The binder, an antibody Fv, covered a patch of a Bacillota histidine triad nucleotide-binding protein formed by a helix bearing basic and hydrophobic side chains, the neighbouring strands and nearby acidic residues. All structures and outcomes described here were predicted by a model, and none was measured.

Target sequence: MDCLFCKIVAGEIPSKIVYEDDLILGFQDISPVAPFHTLFITKAHYANINELSHQPEELAALFAAIRKYTLHEGLADDGFRVVSNTGLRAQQSVNHVHIHVIGGRDLQWPPG

Starting Fv, numbered sequentially along each chain: VH: DVQLKQSGPGLVQPSQSLSITCTVSGFSLTDYAMHWVRQSPGKGLEWLGVIWHNGRETYNAAFISRLTISKDNSKSQVFFKMNSLQANDTGIYYCGRIQWLSGEHYWGQGTSVTVSS VL: DIQMTQTTSSLSASLGDRVTISCRASQDIYGDVNWYQQKPDGTVKLLIYYAKFLQSGVPSRFSGSGSGTDYSLTISNLEQEDIATYFCQQDLTYPFTFGGGTKLEIK

Predicted structure:
Amino acid sequence: MDCLFCKIVAGEIPSKIVYEDDLILGFQDISPVAPFHTLFITKAHYANINELSHQPEELAALFAAIRKYTLHEGLADDGFRVVSNTGLRAQQSVNHVHIHVIGGRDLQWPPG
Amino acid sequence: DVQLKQSGPGLVQPSQSLSITCTVSGFSLTDYAMHWVRQSPGKGLEWLGVIWHNGRETYNAAFISRLTISKDNSKSQVFFKMNSLQANDTGIYYCGRIQWLSGEHYWGQGTSVTVSS
Amino acid sequence: DIQMTQTTSSLSASLGDRVTISCRASQDIYGDVNWYQQKPDGTVKLLIYYAKFLQSGVPSRFSGSGSGTDYSLTISNLEQEDIATYFCQQDLTYPFTFGGGTKLEIK
């Protein structure tokens, strides 16, 4: 499988890493939509959050990483949004589960 | 090359204000938060506060009534001001670019502050 | 606030020894602990982050372990350059808080 995010985890494609542990990688989105726009992914390949849901340790680690990141960057206090796109109608462009963490400005409602 | 250089007073009289300037190079203050930590003989290391990328501040509640952190992004400077110093505020004050999550830490050289009675 | 306690304030050991420095949190911190080395000249350096991950450029004789409220820094094969004060620090929530430090001296 030719997965862009698996190549980033392997170091084959450069990225600006802002978080790393045994299970999780966090890196800046190359086309940010806000002053903070970071992607959090599992290092193991799962297509989406439904597939990841069968992996309770990795699921918990993913959100623990987001918690640590948002605390240390001031987003927990300032406010932020998490987005996971699943499928074509939700505009998922990479078939490797990722959570967008978006913040640093006023965010609008509705989301789509 | 990342550098943090601190300036400010060494000896301060009681009830005076402490002002320290941390001048940074090798990175932009719009990309990184800047933390302040002090070390005192009686209390060891204490986290005092942070100024975030966007200029918002978070303070240790014990200091919030008398501490102000600010910055000038265009001058690459972070400013630390603490009012009403007392003897127990004696210590070494550090600015830091601290990346807790990826392990990149850069500390200023420290500013030794003595508050005499 | 979360209190971090290092009950051993001073420790003497011989070159080549294995030493362990302990740190206890006042509540579960889920591995959100970092370890710092402060050299006699005042220079502060991160050694271990997230309980067990070795900072780049830090010798492999340093390691971190623990869970819940109890965490440890271990230095194997102690060297002269390891003369320093070692601090734990929690980063689970603000204010971030430090242990009181453990001063390591060579016999």

Binder residues are prefixed VH or VL; unprefixed residues belong to the target. In the starting model, VL D32 and VL D91 faced the basic side of the helix at K68, while VH W52, VH L101 and VL F96 gathered around H72. At the edges, VH R56 paired with D78 and VL K52 with D22. Each variant was compared with the parent sequence, meaning the best design at that point.

VL D32W/Y50D was inferior to the starting design by the score. VL D32 had formed salt bridges with R67 and K68, and VL Y50 had rested against D21 and K68; the variant could not be placed reliably on the target. Removing an acid from the basic patch and adding one near D21 may both have been unfavourable.

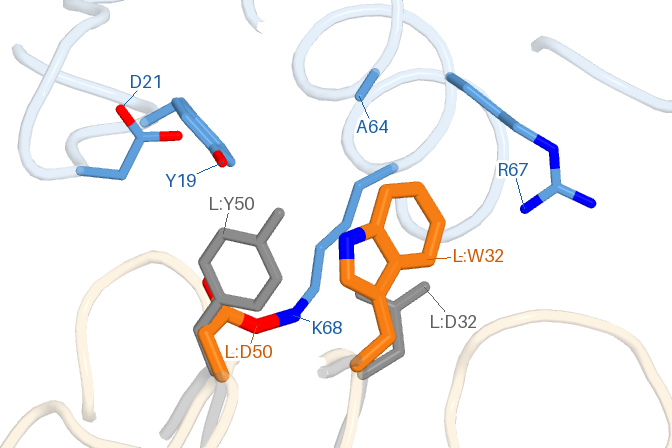
VL D32W/Y50D near Y19, D21, A64, R67 and K68, with old side chains in gray, new ones in orange and target residues in blue. Each close-up shows one of several predicted models, with close polar atoms joined by dashes; the text goes by what most predictions agree on, which may be fewer bonds.

VH Q99F with VL Y94F proved superior and became the parent sequence. In CDR-H3, the glutamine had only grazed E73, whereas VH F99 made a backbone hydrogen bond to H72. VL F94 kept its ring against L71 but gave up the hydrogen bond to that residue's backbone. VH W100 also shifted from H72 to E73 and VH S102 engaged V18, so a resettled loop may have contributed.

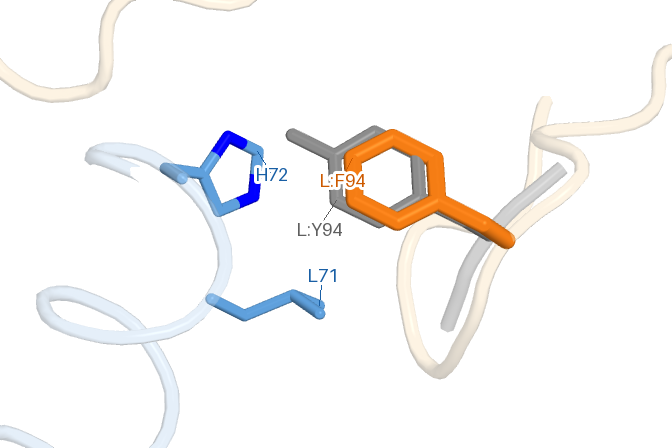
VL Y94F beside L71 and H72.

VL D91E/F96W scored as far inferior. In CDR-L3, VL D91 had combined a salt bridge to K68 with a hydrogen bond to H72, against which VL F96 also lay. No dependable binding mode emerged for the variant. Because the charge was conserved, the result suggested limited room for larger side chains.

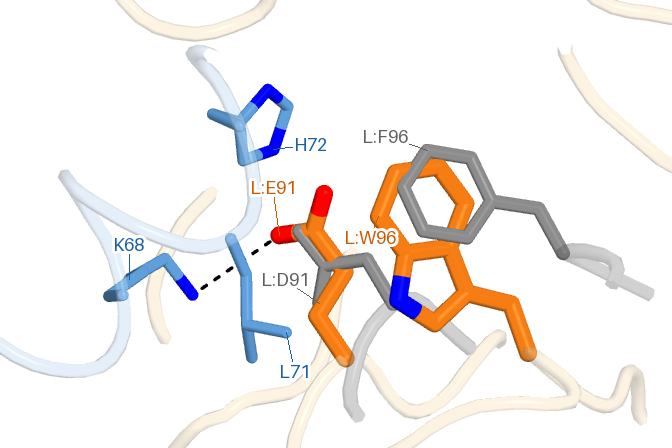
VL D91E/F96W with K68, L71 and H72.

VH S102G with VL Y50H left the score essentially unchanged and was not retained. Glycine lost the serine's hydrogen bonds to the backbone of I17 and V18, while VL H50 hydrogen-bonded to K68 where the tyrosine had packed. The bond from VH F99 to H72 also disappeared. Gains and losses may have cancelled, or these contacts may have mattered little.

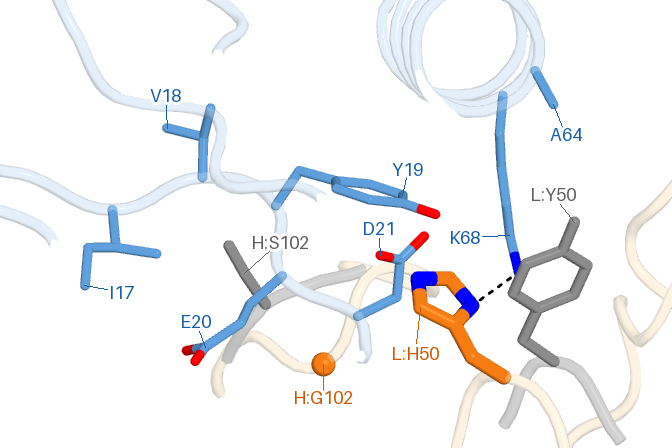
VH S102G and VL Y50H near target residues I17 to D21, A64 and K68.

VL D32N/D91L was markedly inferior to the parent sequence. Both carboxylates that had paired with K68 were removed, and the model found no trustworthy arrangement of the complex. Neither an amide nor a hydrocarbon can balance a lysine's charge, which probably contributed.

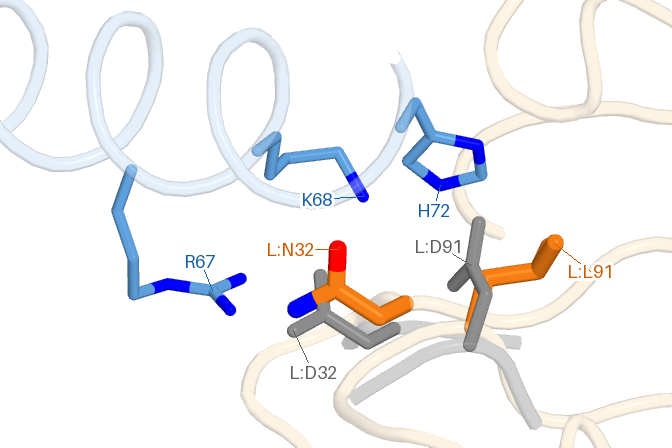
VL D32N/D91L superimposed on the parent pose, with R67, K68 and H72.

For VL D32Q/F94L, the score was far inferior. Glutamine could not reproduce the salt bridges to R67 and K68, and leucine replaced the ring that had covered L71. The variant's position was uncertain, and the two effects could not be separated.

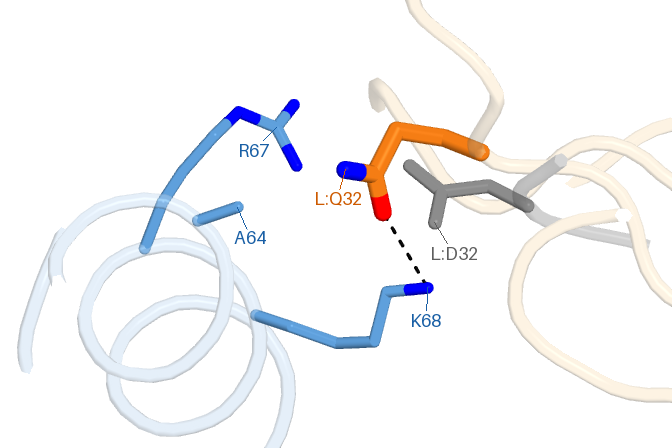
VL D32Q beside A64, R67 and K68.

VL D32S/F96Q was inferior by a wide margin. A short neutral side chain replaced the acid facing R67 and K68, and a polar amide replaced the ring on H72. No reliable complex was obtained, plausibly because charge pairing and packing were weakened together.

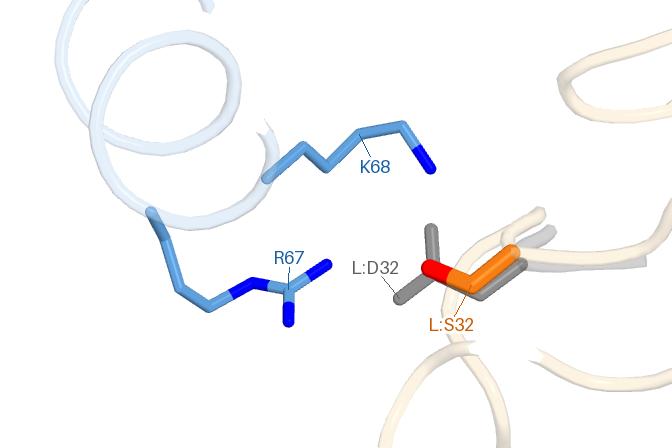
VL D32S overlaid on the parent pose, next to R67 and K68.

VL F53Y/D91N came out far inferior. VL F53 had lain against D21 and D22, and VL D91 had linked K68 to H72; the new contacts could not be assigned. Asparagine nearly matches aspartate in shape, so lost charge was a likely cause, although the added tyrosine hydroxyl could not be excluded.

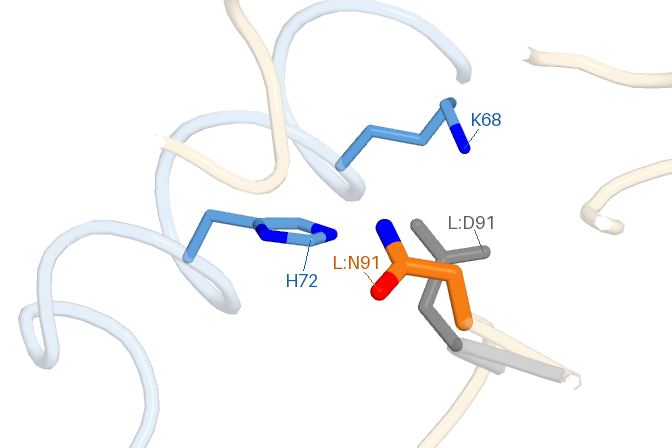
VL D91N placed on the parent pose, with K68 and H72.

VH W100V with VL L92Y was far superior by the score, and both mutations were carried forward. The leucine had only skimmed R67 and L71, but VL Y92 packed against R67 and made a backbone hydrogen bond to it. An aromatic ring suits the long side chain and flat guanidinium of arginine. VL D91 added a backbone hydrogen bond to H72, while VL D32 lost its salt bridge to R67. VH V100 had no persistent contact where tryptophan had touched E73. Shedding that bulk may have helped the fit, but neither mutation was tested alone.

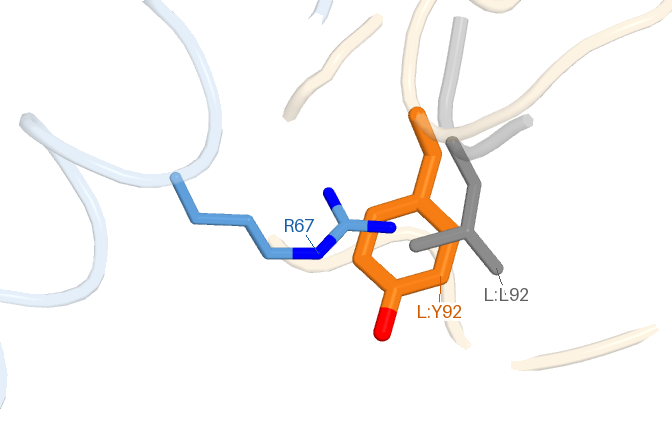
VL L92Y beside R67.

VH W52R/L101I was inferior to this new parent sequence. The tryptophan had spanned H72, E73 and G74; arginine hydrogen-bonded to the backbone of H72 and E73 but packed only against E73. Isoleucine kept the leucine's contacts with K68, Y69 and H72 and added Y19. Nearby, VH R56 lost a salt bridge to D77. The new polar contacts apparently did not repay such losses.

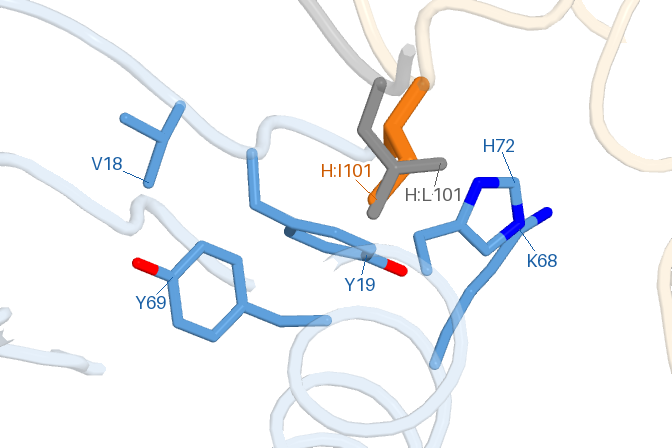
VH L101I among V18, Y19, K68, Y69 and H72.

The score placed VL F94M/F96Y as inferior. Methionine still reached L71, but VL Y96 made only glancing contact with H72, where phenylalanine had packed, and VL D91 lost its backbone hydrogen bond to that histidine. The extra hydroxyl may have disturbed a close fit.

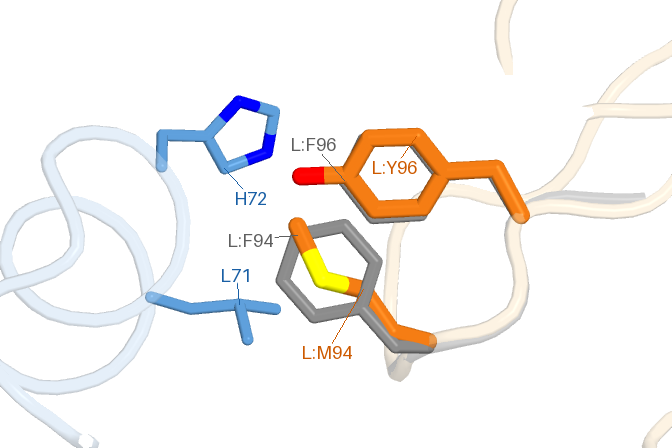
VL F94M/F96Y facing L71 and H72.

VH L101Q with VL F96L was greatly inferior. VH L101 had nestled among K68, Y69 and H72, with VL F96 also against H72, and the variant had no well-defined placement. Putting a polar group in that niche while removing the neighbouring ring probably eroded the nonpolar packing.

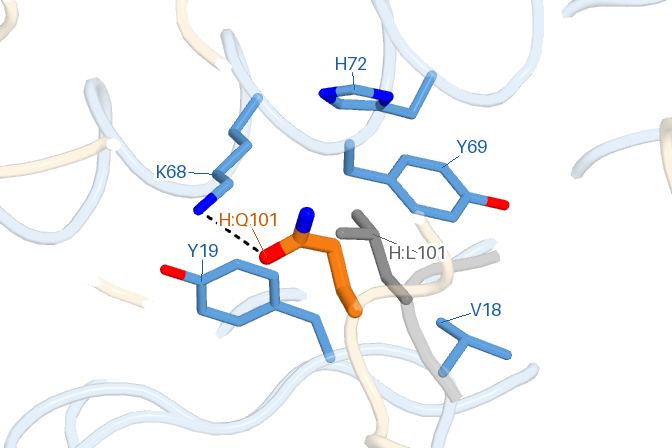
VH L101Q with V18, Y19, K68, Y69 and H72.

Combining VH T58V with VL D91Q gave a far inferior score. The threonine had been in marginal contact with D77, whereas the aspartate had held both K68 and H72. The variant could not be modelled on the target with confidence, but the earlier contacts made the aspartate the likelier source of the loss.

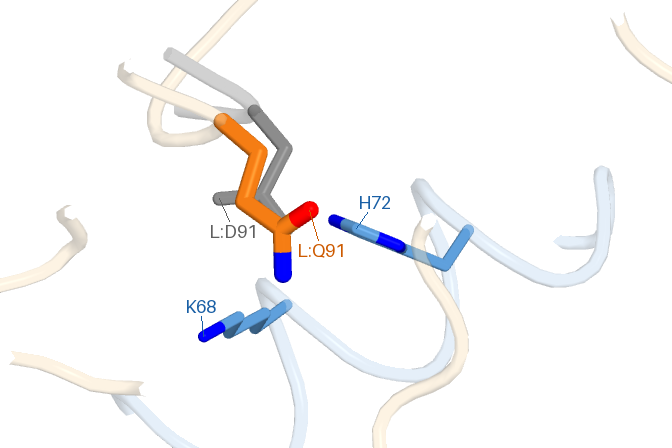
VL D91Q near K68 and H72.

VH F99N with VL T93L was strongly inferior. Asparagine hydrogen-bonded to E73 in place of the backbone bond to H72, and VH S102 lost its hold on I17 and V18. VL L93, like the threonine, scarcely reached R67 and L71. The phenylalanine may have supported the shape of CDR-H3, although the contacts did not fully explain so large a drop.

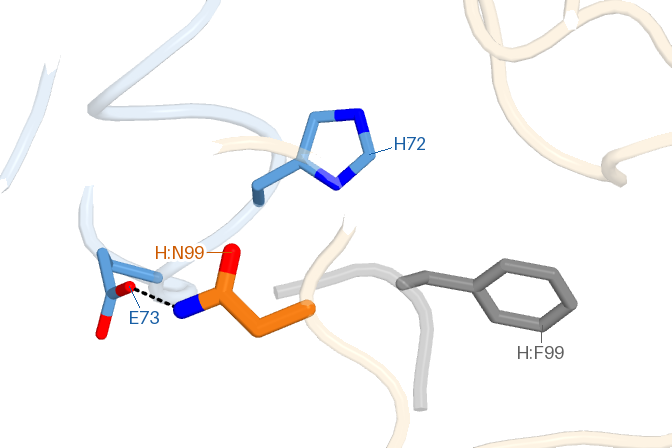
VH F99N beside H72 and E73.

VH H53R/S102R was superior and was adopted as the parent sequence. VH R53 leaned on F36 as the histidine had. VH R102 exchanged the serine's hydrogen bond to the I17 backbone for packing along both I17 and V18 and a salt bridge with E20. Arginine's length and terminal charge appeared to suit this hydrophobic and acidic stretch, though the gain belonged to the pair.

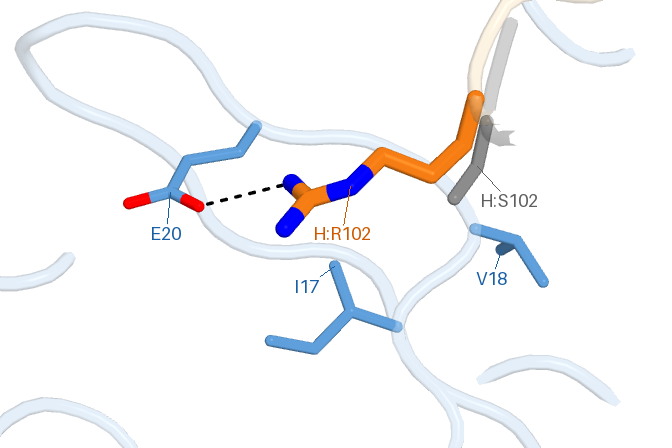
VH S102R with I17, V18 and E20.

VL D91T/T93P was far inferior by the score. Threonine lacked the carboxylate that had engaged K68 and H72, and proline, at a position with little target contact, may have distorted CDR-L3. The prediction did not settle on a credible complex.

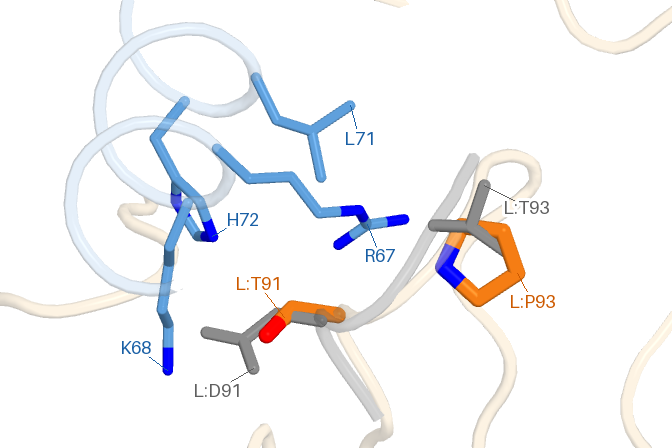
VL D91T/T93P superimposed on the parent pose, with R67, K68, L71 and H72.

VH R56K with VL Y92D proved inferior. Lysine preserved the salt bridge to D78, and VL D92 kept the backbone hydrogen bond to R67 while replacing ring packing with a salt bridge. Packing was gained elsewhere, so the contacts gave no clear explanation. An exposed ion pair may have been worth less than aromatic cover of R67, or lysine may have suited D78 less well.

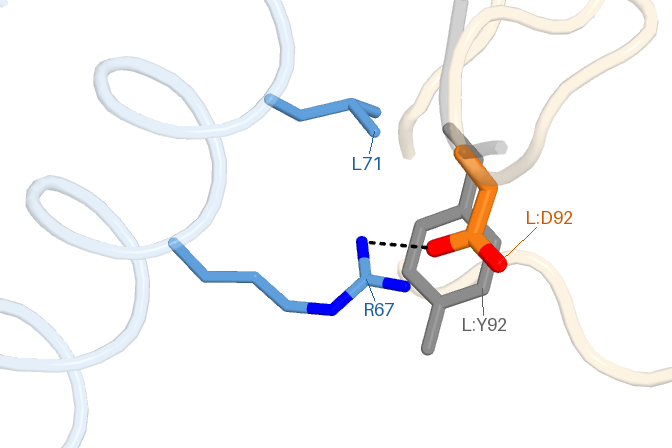
VL Y92D near R67 and L71.

The best design carried VH H53R/Q99F/W100V/S102R and VL L92Y/Y94F. It was far superior to the start by the score, and its interface was predicted with confidence.

Final sequence: VH: DVQLKQSGPGLVQPSQSLSITCTVSGFSLTDYAMHWVRQSPGKGLEWLGVIWRNGRETYNAAFISRLTISKDNSKSQVFFKMNSLQANDTGIYYCGRIFVLRGEHYWGQGTSVTVSS VL: DIQMTQTTSSLSASLGDRVTISCRASQDIYGDVNWYQQKPDGTVKLLIYYAKFLQSGVPSRFSGSGSGTDYSLTISNLEQEDIATYFCQQDYTFPFTFGGGTKLEIK

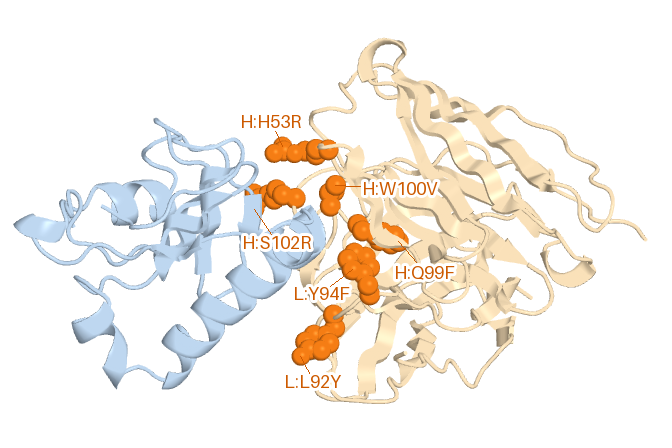
The whole final complex, with the target in pale blue, the binder in pale orange and side chains that differ from the start as orange spheres.

Overall, the predictions favoured a binder centred on K68 and H72. Aspartates at VL 32 and VL 91 paired with the lysine, the latter also bonding to the histidine, while VH W52, VH L101 and VL F96 supplied nonpolar packing around H72. Aromatic residues were preferred at VL 92 against R67, at VL 94 against L71 and at VH 99, whereas a small side chain sufficed at VH 100. At the acidic rim, the favoured design placed VH R102 by E20, VH R56 by D78 and VL K52 by D22. Since mutations always came in pairs, these individual preferences remain inferences. The predictions argued against replacing either central aspartate, even with glutamate at VL 91, and against changing the size or polarity of the side chains packed around H72.